# Mutating a minibinder against an Aerococcus integrase

The target was a site-specific integrase from Aerococcus.

Target sequence: MRPKAKNKKKYKSPSYNKAKLKSFFEIIKDEPLDTILTFRLFAYTGIRSGELLGLKWKDIDEEDQTLSVERSIGKSEKGSKVTTPKTESSIRTISLDRRTLDMLKNWRNEQRERFLKLGVNTNSSEQFIFTDIYNQHYGIDRNSRLLKQIKRKYDIPPIAIHSFRHTHCSLLFEAGVSMNDVKDRLGHASIKTTMDIYAHVTEESKDRTADKFAQFMEI

Starting binder: MDEDEAKEIVKRYFEDDAFDAAEELRDRLGMEPDDADDLLDQIWAMRLFGIPDDDEIYEAIRQ

Folding the sequences together gives this model.
């Protein structure tokens, strides 16, 4: 039985490949450190946009090299505490590479220096990582607005904020990261969503499995 | 929420790499940021079999 193939167009994923992601960071390398760090975290941890805005320094564990997702910024953020995510799977701890951790440490020093000049103490573990000139956490549109500013200044490959999360997911599968680890890292409530993506990528990477085993055996 | 408008926003996410569908879901339809991100993740997974048709998008929105 022949499938219906009418108007099936293979869409390009709304995500960067490895080369485009590297190009993006090279293009923005002279931006303020908190700007670079914002996109670094999206691309290297895959967290949701509101989760990034809610990050506090207590969420970063230098010794274990982890980032914990404990809260998010939602629409009702006027002086109210951000609630825990709606599902238990959204509360999670994510491993960080050393370069991302070093960038976080450098940003913390810069944040402290900026606010010390204004007489504001930012040493508390409750300090938000990303804050405006008044040391207030940002609103929900900050990340999209920041990307729009980048797009006006540079000719970057087309992308939207959420597409960095899909970039991270795609590159994790390409790197052979297990389905459970991807699900846990992205905070998916259902493994079915992750399974659908993983099954597609696994079909394309079956030959890589043989190569990985041979490399492990050093044959 | 307006399901037809949500369908249009979600479809455009896959047609225009620069279109900020999550922002549109939040700003035009009042979705919480994390719900908008979760909807896009769900539809993105479906895209592996071609462009999601209206029924597939409709079911994802209704969850």
């Amino acid at each position: 039985m022949r499938p219906k193939a009418k108007n099936k167009k293979k869409y390009k994923s709304p995500s960067y490949n490895k080369a485009k992601l590297k190009s993006f960071f090279e293009i923005i390398k002279d931006e303020p450190l908190d700007t670079i760090l914002t996109f670094r975290l999206f691309a290297y941890t895959g967290i949701r946009s509101g989760e990034l805005l809610g990050l506090k320094w207590k969420d970063i564990d230098e010794e274990d090299q982890t980032l914990s997702v404990e809260r998010s910024i939602g629409k009702s953020e006027k002086g109210s505490k951000v609630t825990t995510p709606k599902t238990e799977s959204s509360i999670r701890t994510i491993s960080l590479d050393r370069r991302t951790l070093d960038m976080l440490k450098n940003w913390r020093n810069e944040q402290r220096e900026r606010f010390l000049k204004l007489g504001v103490n930012t040493n508390s573990s409750e300090q938000f990582i990303f804050t405006d000139i008044y040391n207030q956490h940002y609103g929900i549109d900050r990340n999209s607005r920041l990307l729009k500013q980048i797009k006006r200044k540079y000719d970057i490959p087309p992308i939207a904020i959420h597409s960095f999360r899909h970039t991270h997911c795609s590159l994790l599968f390409e790197a052979g990261v297990s389905m459970n680890d991807v699900k846990d890292r992205l905070g998916h409530a259902s493994i079915k969503t992750t399974m659908d993506i993983y099954a597609h990528v696994t079909e394309e990477s079956k030959d890589r499995t043989a190569d990985k085993f041979a490399q492990f055996m050093e044959i | 929420m307006d399901e037809d408008e949500a369908k249009e926003i979600v479809k455009r996410y896959f047609e225009d790499d620069a279109f900020d569908a999550a922002e549109e879901l939040r700003d035009r339809l009042g979705m919480e940021p994390d719900d908008a991100d979760d909807l896009l993740d769900q539809i993105w997974a479906m895209r592996l079999f071609g462009i999601p048709d209206d029924d597939e998008i409709y079911e994802a929105i209704r969850q």

All structures and outcomes here were computed, with nothing measured in a lab.

## Arginine in place of Asp34

Arginine in place of Asp34, in the binder's third helix, improved predicted binding over the start. The aspartate had hydrogen-bonded to target Ser72 but sat near the negative Glu51. Arginine bonded to target Ser90 instead and still lay against Arg48. Relieving the repulsion between acids may have outweighed pairing two positive charges. This design became the template, the best so far and the base for further mutations.

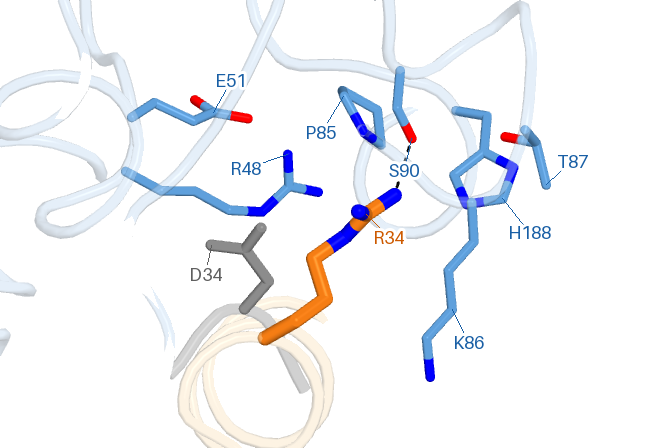
Arginine (orange) in place of Asp34 (gray), with target residues including Arg48, Glu51 and Ser90 in blue. Dashes in these pictures mark polar contacts in a single prediction; the text goes by what most predictions agree on, which may be fewer bonds.

## Aspartate in place of Ala18

Compared with the template, the binder carrying aspartate in place of Ala18 showed a large loss of predicted affinity. This loop alanine had rested on target Pro158, its backbone bonded to target Lys151. No reliable complex emerged, perhaps because a charge suited that nonpolar contact poorly.

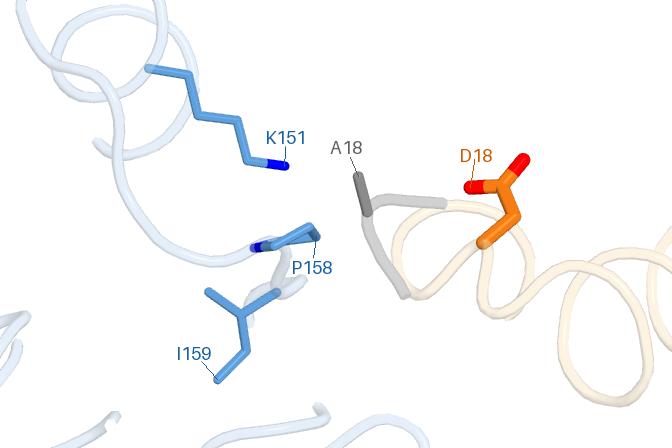
Aspartate in place of Ala18, overlaid on the template's pose by target Lys151 and Pro158.

## Threonine in place of Asp41

Threonine in place of Asp41 came out far worse than the template in the prediction. From helix 3, the aspartate had formed a salt bridge with target Arg165 and hydrogen bonds with target His162 and His166. Neutral threonine probably could not sustain that network, and the binder's placement became uncertain.

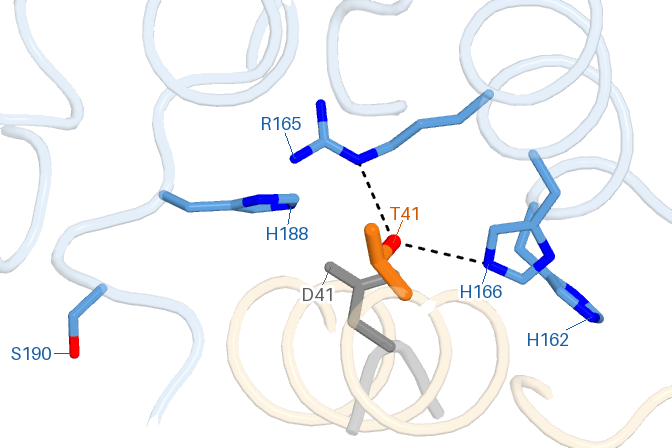
Threonine in place of Asp41, with target His162, Arg165 and His166.

## Leucine in place of Asp17, glutamine in place of Arg34

The design with leucine in place of Asp17 and glutamine in place of Arg34 was predicted to bind worse. Leucine met target Pro14, giving up the loop's contact with target Pro158 and backbone bond to Ala160. Glutamine bonded to the backbone of target Lys86 instead of Ser90. Either mutation could have been responsible.

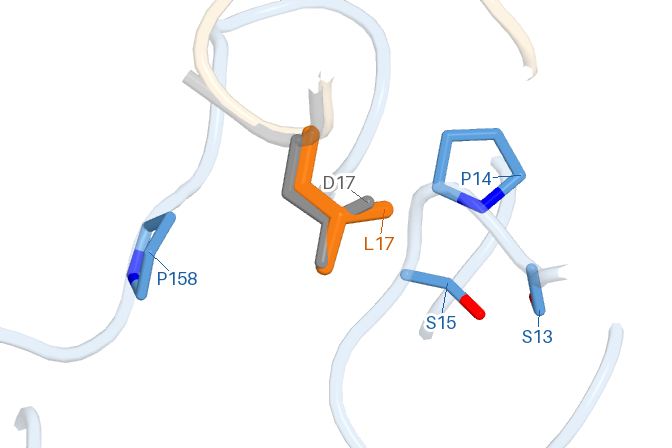
Leucine in place of Asp17, with target Pro14 and Pro158.

## Leucine in place of Gln42

Leucine in place of Gln42 sharply reduced modelled binding. The helix 3 glutamine had only grazed target Thr193, whereas leucine settled against it. Elsewhere, binder Ala18 lost its bond to target Lys151, and binder Asp41 gained one to target His188. These mixed changes did not explain so large a drop.

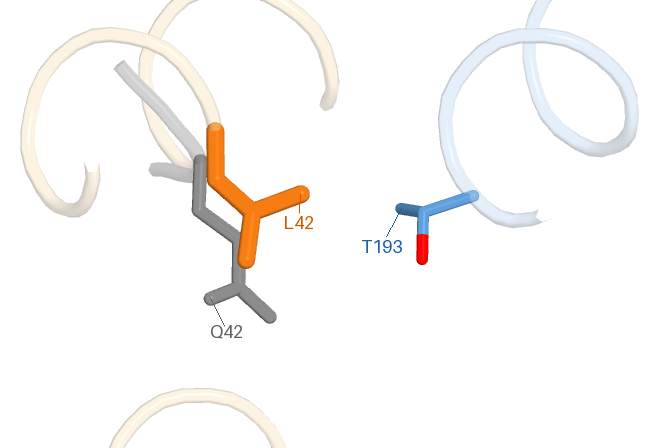
Leucine in place of Gln42, with target Thr193.

## Leucine in place of Tyr13, tyrosine in place of Arg26

With leucine in place of Tyr13 and tyrosine in place of Arg26, predicted affinity fell far below the template's. Tyr13, in helix 1, had hydrogen-bonded to target His166, while Arg26, in helix 2, had paired with target Asp141. The design had no dependable binding mode, and the two effects could not be separated.

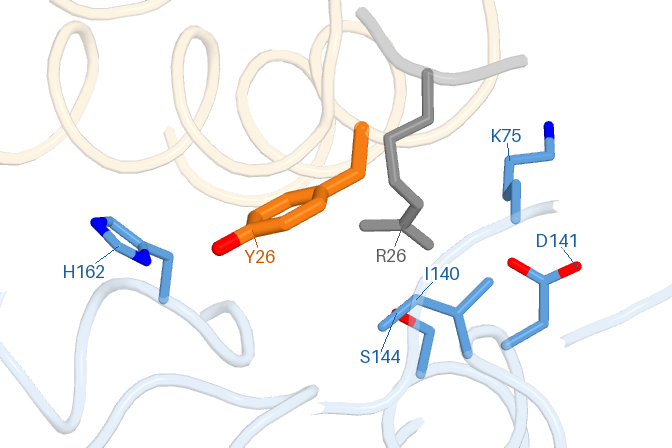
Tyrosine in place of Arg26, overlaid on the template's pose by target Ile140 and Asp141.

## Tyrosine in place of Glu32, serine in place of Leu48

For tyrosine in place of Glu32 with serine in place of Leu48, the computed result was far worse. The loop glutamate had merely brushed target Lys75, but Leu48, in helix 3, had lain against target Tyr11 and Ile197. Lost hydrophobic packing was a plausible cause, though neither mutation was isolated and the complex was uncertain.

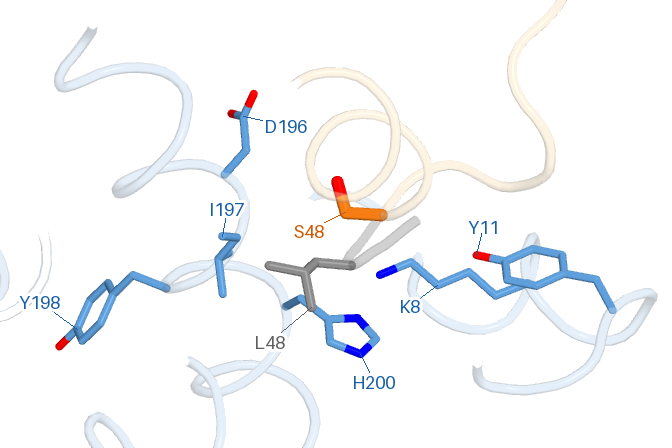
Serine in place of Leu48, with target Tyr11 and Ile197.

## Phenylalanine in place of Arg26

The design with phenylalanine in place of Arg26 was expected to bind far worse, and could not be placed reliably. Arginine had offered a hydrocarbon stem to target Ile140 and a positive tip to target Asp141. An aromatic ring could plausibly supply the packing, but not the salt bridge.

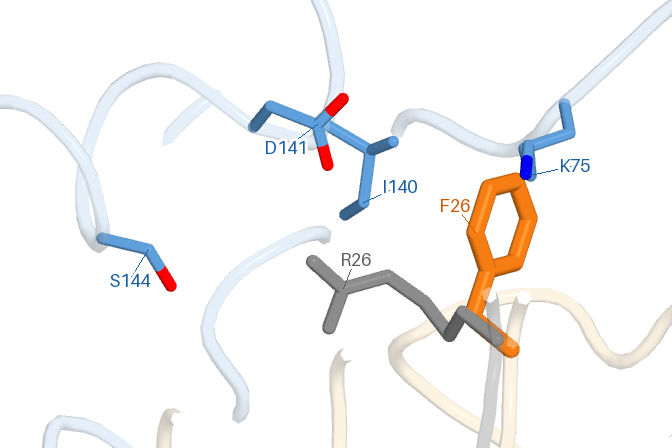
Phenylalanine in place of Arg26, overlaid on the template's pose by target Ile140 and Asp141.

## Histidine in place of Asp37

Histidine in place of Asp37 greatly weakened predicted binding. This helix 3 aspartate had nestled against target Arg48 and His162, bonding to the latter through both backbone and side chain. No convincing complex formed, suggesting that a bulkier ring without the negative charge fitted poorly.

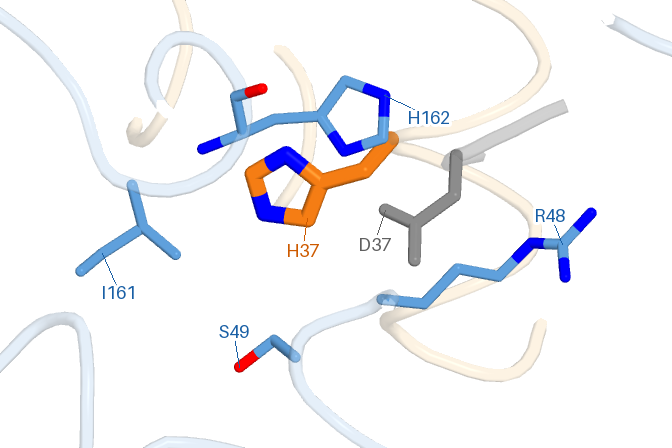
Histidine in place of Asp37, overlaid on the template's pose by target Arg48 and His162.

## Tyrosine in place of Asp38

Relative to the template, the binder with tyrosine in place of Asp38 lost predicted affinity. This helix 3 position traded a salt bridge with target Arg48 for packing against target Lys86. Binder Asp41 picked up a bridge to that arginine, apparently without making up the difference.

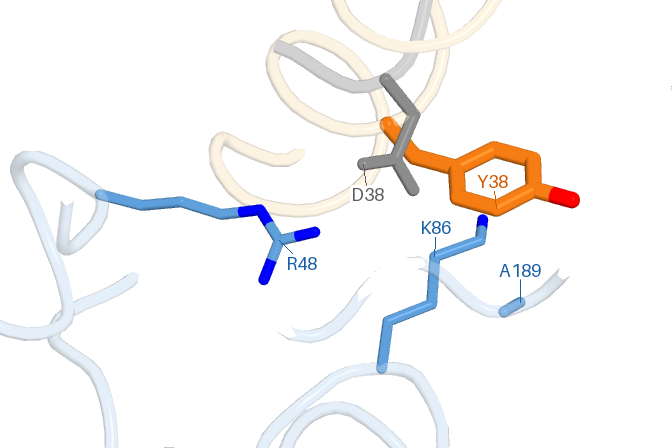
Tyrosine in place of Asp38, with target Arg48 and Lys86.

## Leucine in place of Tyr13

On its own, leucine in place of Tyr13 fared far worse than the template in the prediction, leaving the binder's position unresolved. Leucine lacked the ring and hydroxyl that had engaged target His166, which may explain the loss. This mutation alone could have accounted for the earlier paired result.

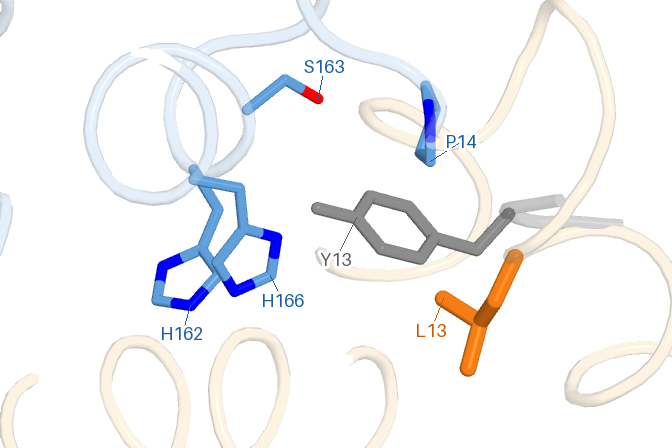
Leucine in place of Tyr13, overlaid on the template's pose by target Pro14 and His166.

## Phenylalanine in place of Arg34

The design with phenylalanine in place of Arg34 was predicted to bind far worse, and gave no trustworthy complex. The ring could not replace arginine's hydrogen bond to target Ser90 and was probably ill suited to such polar surroundings.

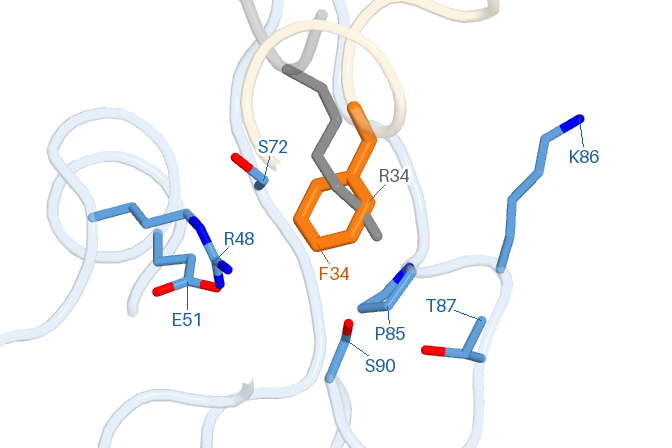
Phenylalanine in place of Arg34, with target Arg48, Glu51 and Ser90.

## Proline in place of Asp17

Proline in place of Asp17 improved modelled binding. It kept the contact with target Pro158 and the backbone bond to target Ala160, and also reached target Lys12. Proline restricts the backbone, so it may have steadied the loop. The binder shifted too, bringing its Ala45 onto target Thr194 and its Leu48 onto target Phe173. This design became the template.

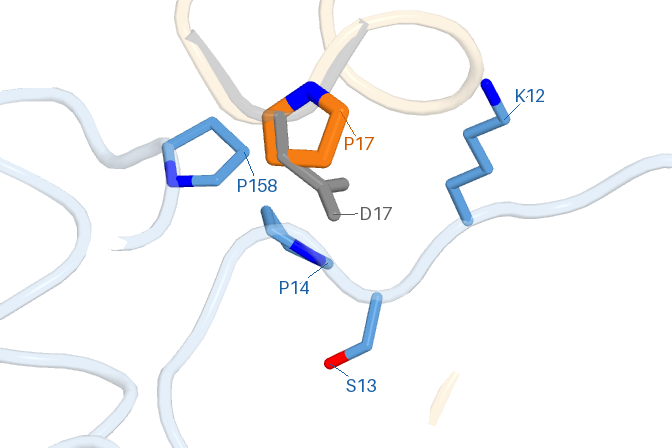
Proline in place of Asp17, with target Lys12 and Pro158.

## Glutamate in place of Arg34

Against the new template, the binder carrying glutamate in place of Arg34 showed lower predicted affinity. Glutamate kept the bond to target Ser90 and added one to the backbone of target Lys86, but binder Asp41 lost its bond to target His166. As with the original aspartate, an acid near target Glu51 may have been unfavorable.

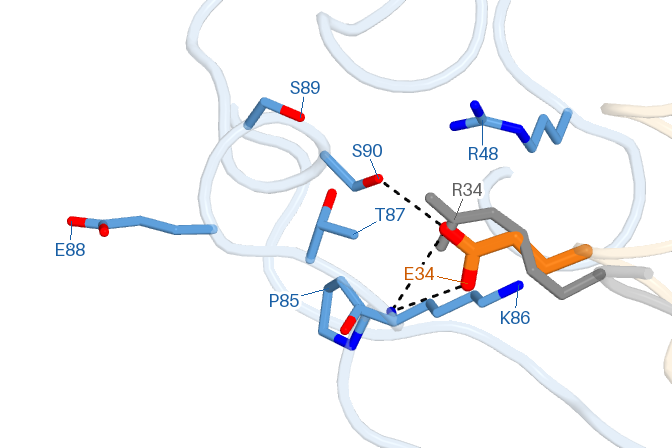
Glutamate in place of Arg34, with target Arg48, Lys86 and Ser90.

## Leucine in place of Phe14, isoleucine in place of Phe49

Leucine in place of Phe14 with isoleucine in place of Phe49 came out better in the prediction. In helix 1, leucine stayed against target Tyr11 but lost a backbone bond to target Lys12. In helix 3, isoleucine kept target Tyr198 and exchanged target Phe173, Met179 and Met195 for Ile197 and Val201. The smaller hydrophobic residues may have fitted more comfortably, though neither could be credited alone. Both joined the template.

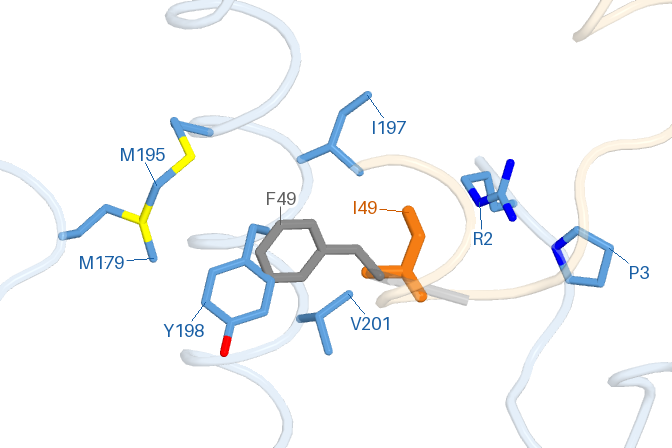
Isoleucine in place of Phe49, with target Ile197, Tyr198 and Val201.

## Glutamine in place of Asp37

The design with glutamine in place of Asp37 was expected to bind worse. Glutamine kept the backbone bond to target His162 and reached the backbone of target Ser49, but lost the side-chain bond to that histidine and the contact with target Arg48. Like the histidine mutation, this suggested a preference for a short acid.

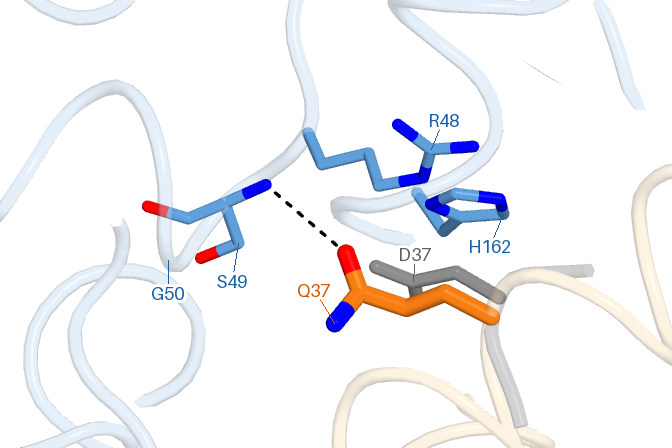
Glutamine in place of Asp37, with target Arg48, Ser49 and His162.

## Tyrosine in place of Phe19

Tyrosine in place of Phe19 left predicted binding comparable to the template's. Either ring at this loop position only skimmed target Ala160, so the added hydroxyl probably had little to engage. The template kept phenylalanine.

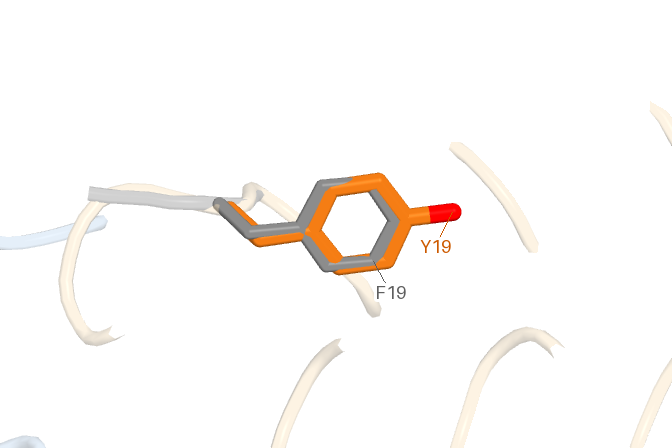
Tyrosine in place of Phe19, with no target residue near enough to draw.

## Phenylalanine in place of Trp44 and Ile49

The binder carrying phenylalanine in place of both Trp44 and Ile49 showed about the same predicted affinity as the template. In helix 3, Phe44 retained target His166 and Cys169 and added Pro14. Binder Phe49 kept target Tyr198 but lost Ile197 and Val201. The effects may have been small or offsetting, and neither mutation was kept.

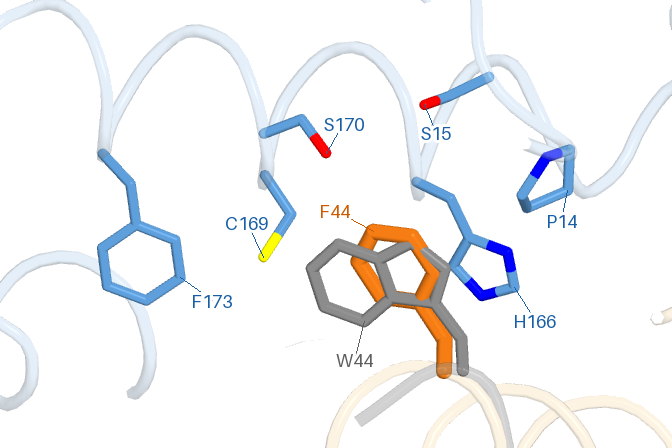
Phenylalanine in place of Trp44, with target Pro14, His166 and Cys169.

## The final design

The best design carried Leu14, Pro17, Arg34 and Ile49, and was predicted to bind far better than the start.

Final binder: MDEDEAKEIVKRYLEDPAFDAAEELRDRLGMEPRDADDLLDQIWAMRLIGIPDDDEIYEAIRQ

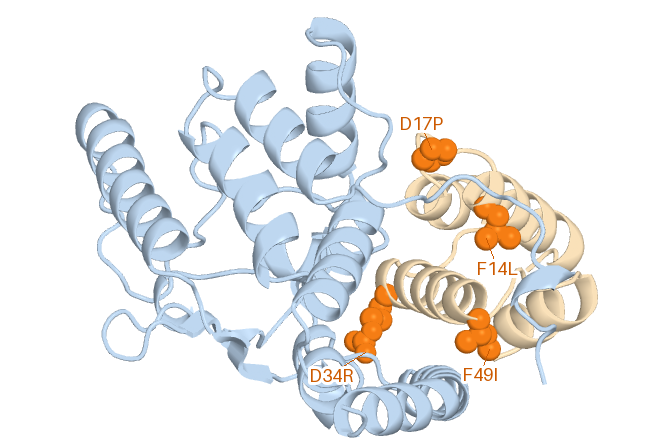
The final complex, with the target pale blue, the binder pale orange and side chains that differ from the start as orange spheres.

## What this target wants from a binder

The predictions favored aspartates at binder positions 37, 38 and 41, facing target Arg48, His162, Arg165 and His166. Around them, they favored Tyr13 for bonding to target His166, Arg26 for pairing with target Asp141, and arginine over an acid or phenylalanine at 34. Compact Pro17 and Ala18 suited the surface at target Pro158. Hydrophobic residues at binder positions 14, 44, 48 and 49 completed the modelled interface, although these were only changed in pairs.

The predictions argued against replacing those three aspartates, putting an acid at 18, using leucine at 13 or 42, or swapping either interface arginine, at 26 or 34, for an aromatic ring.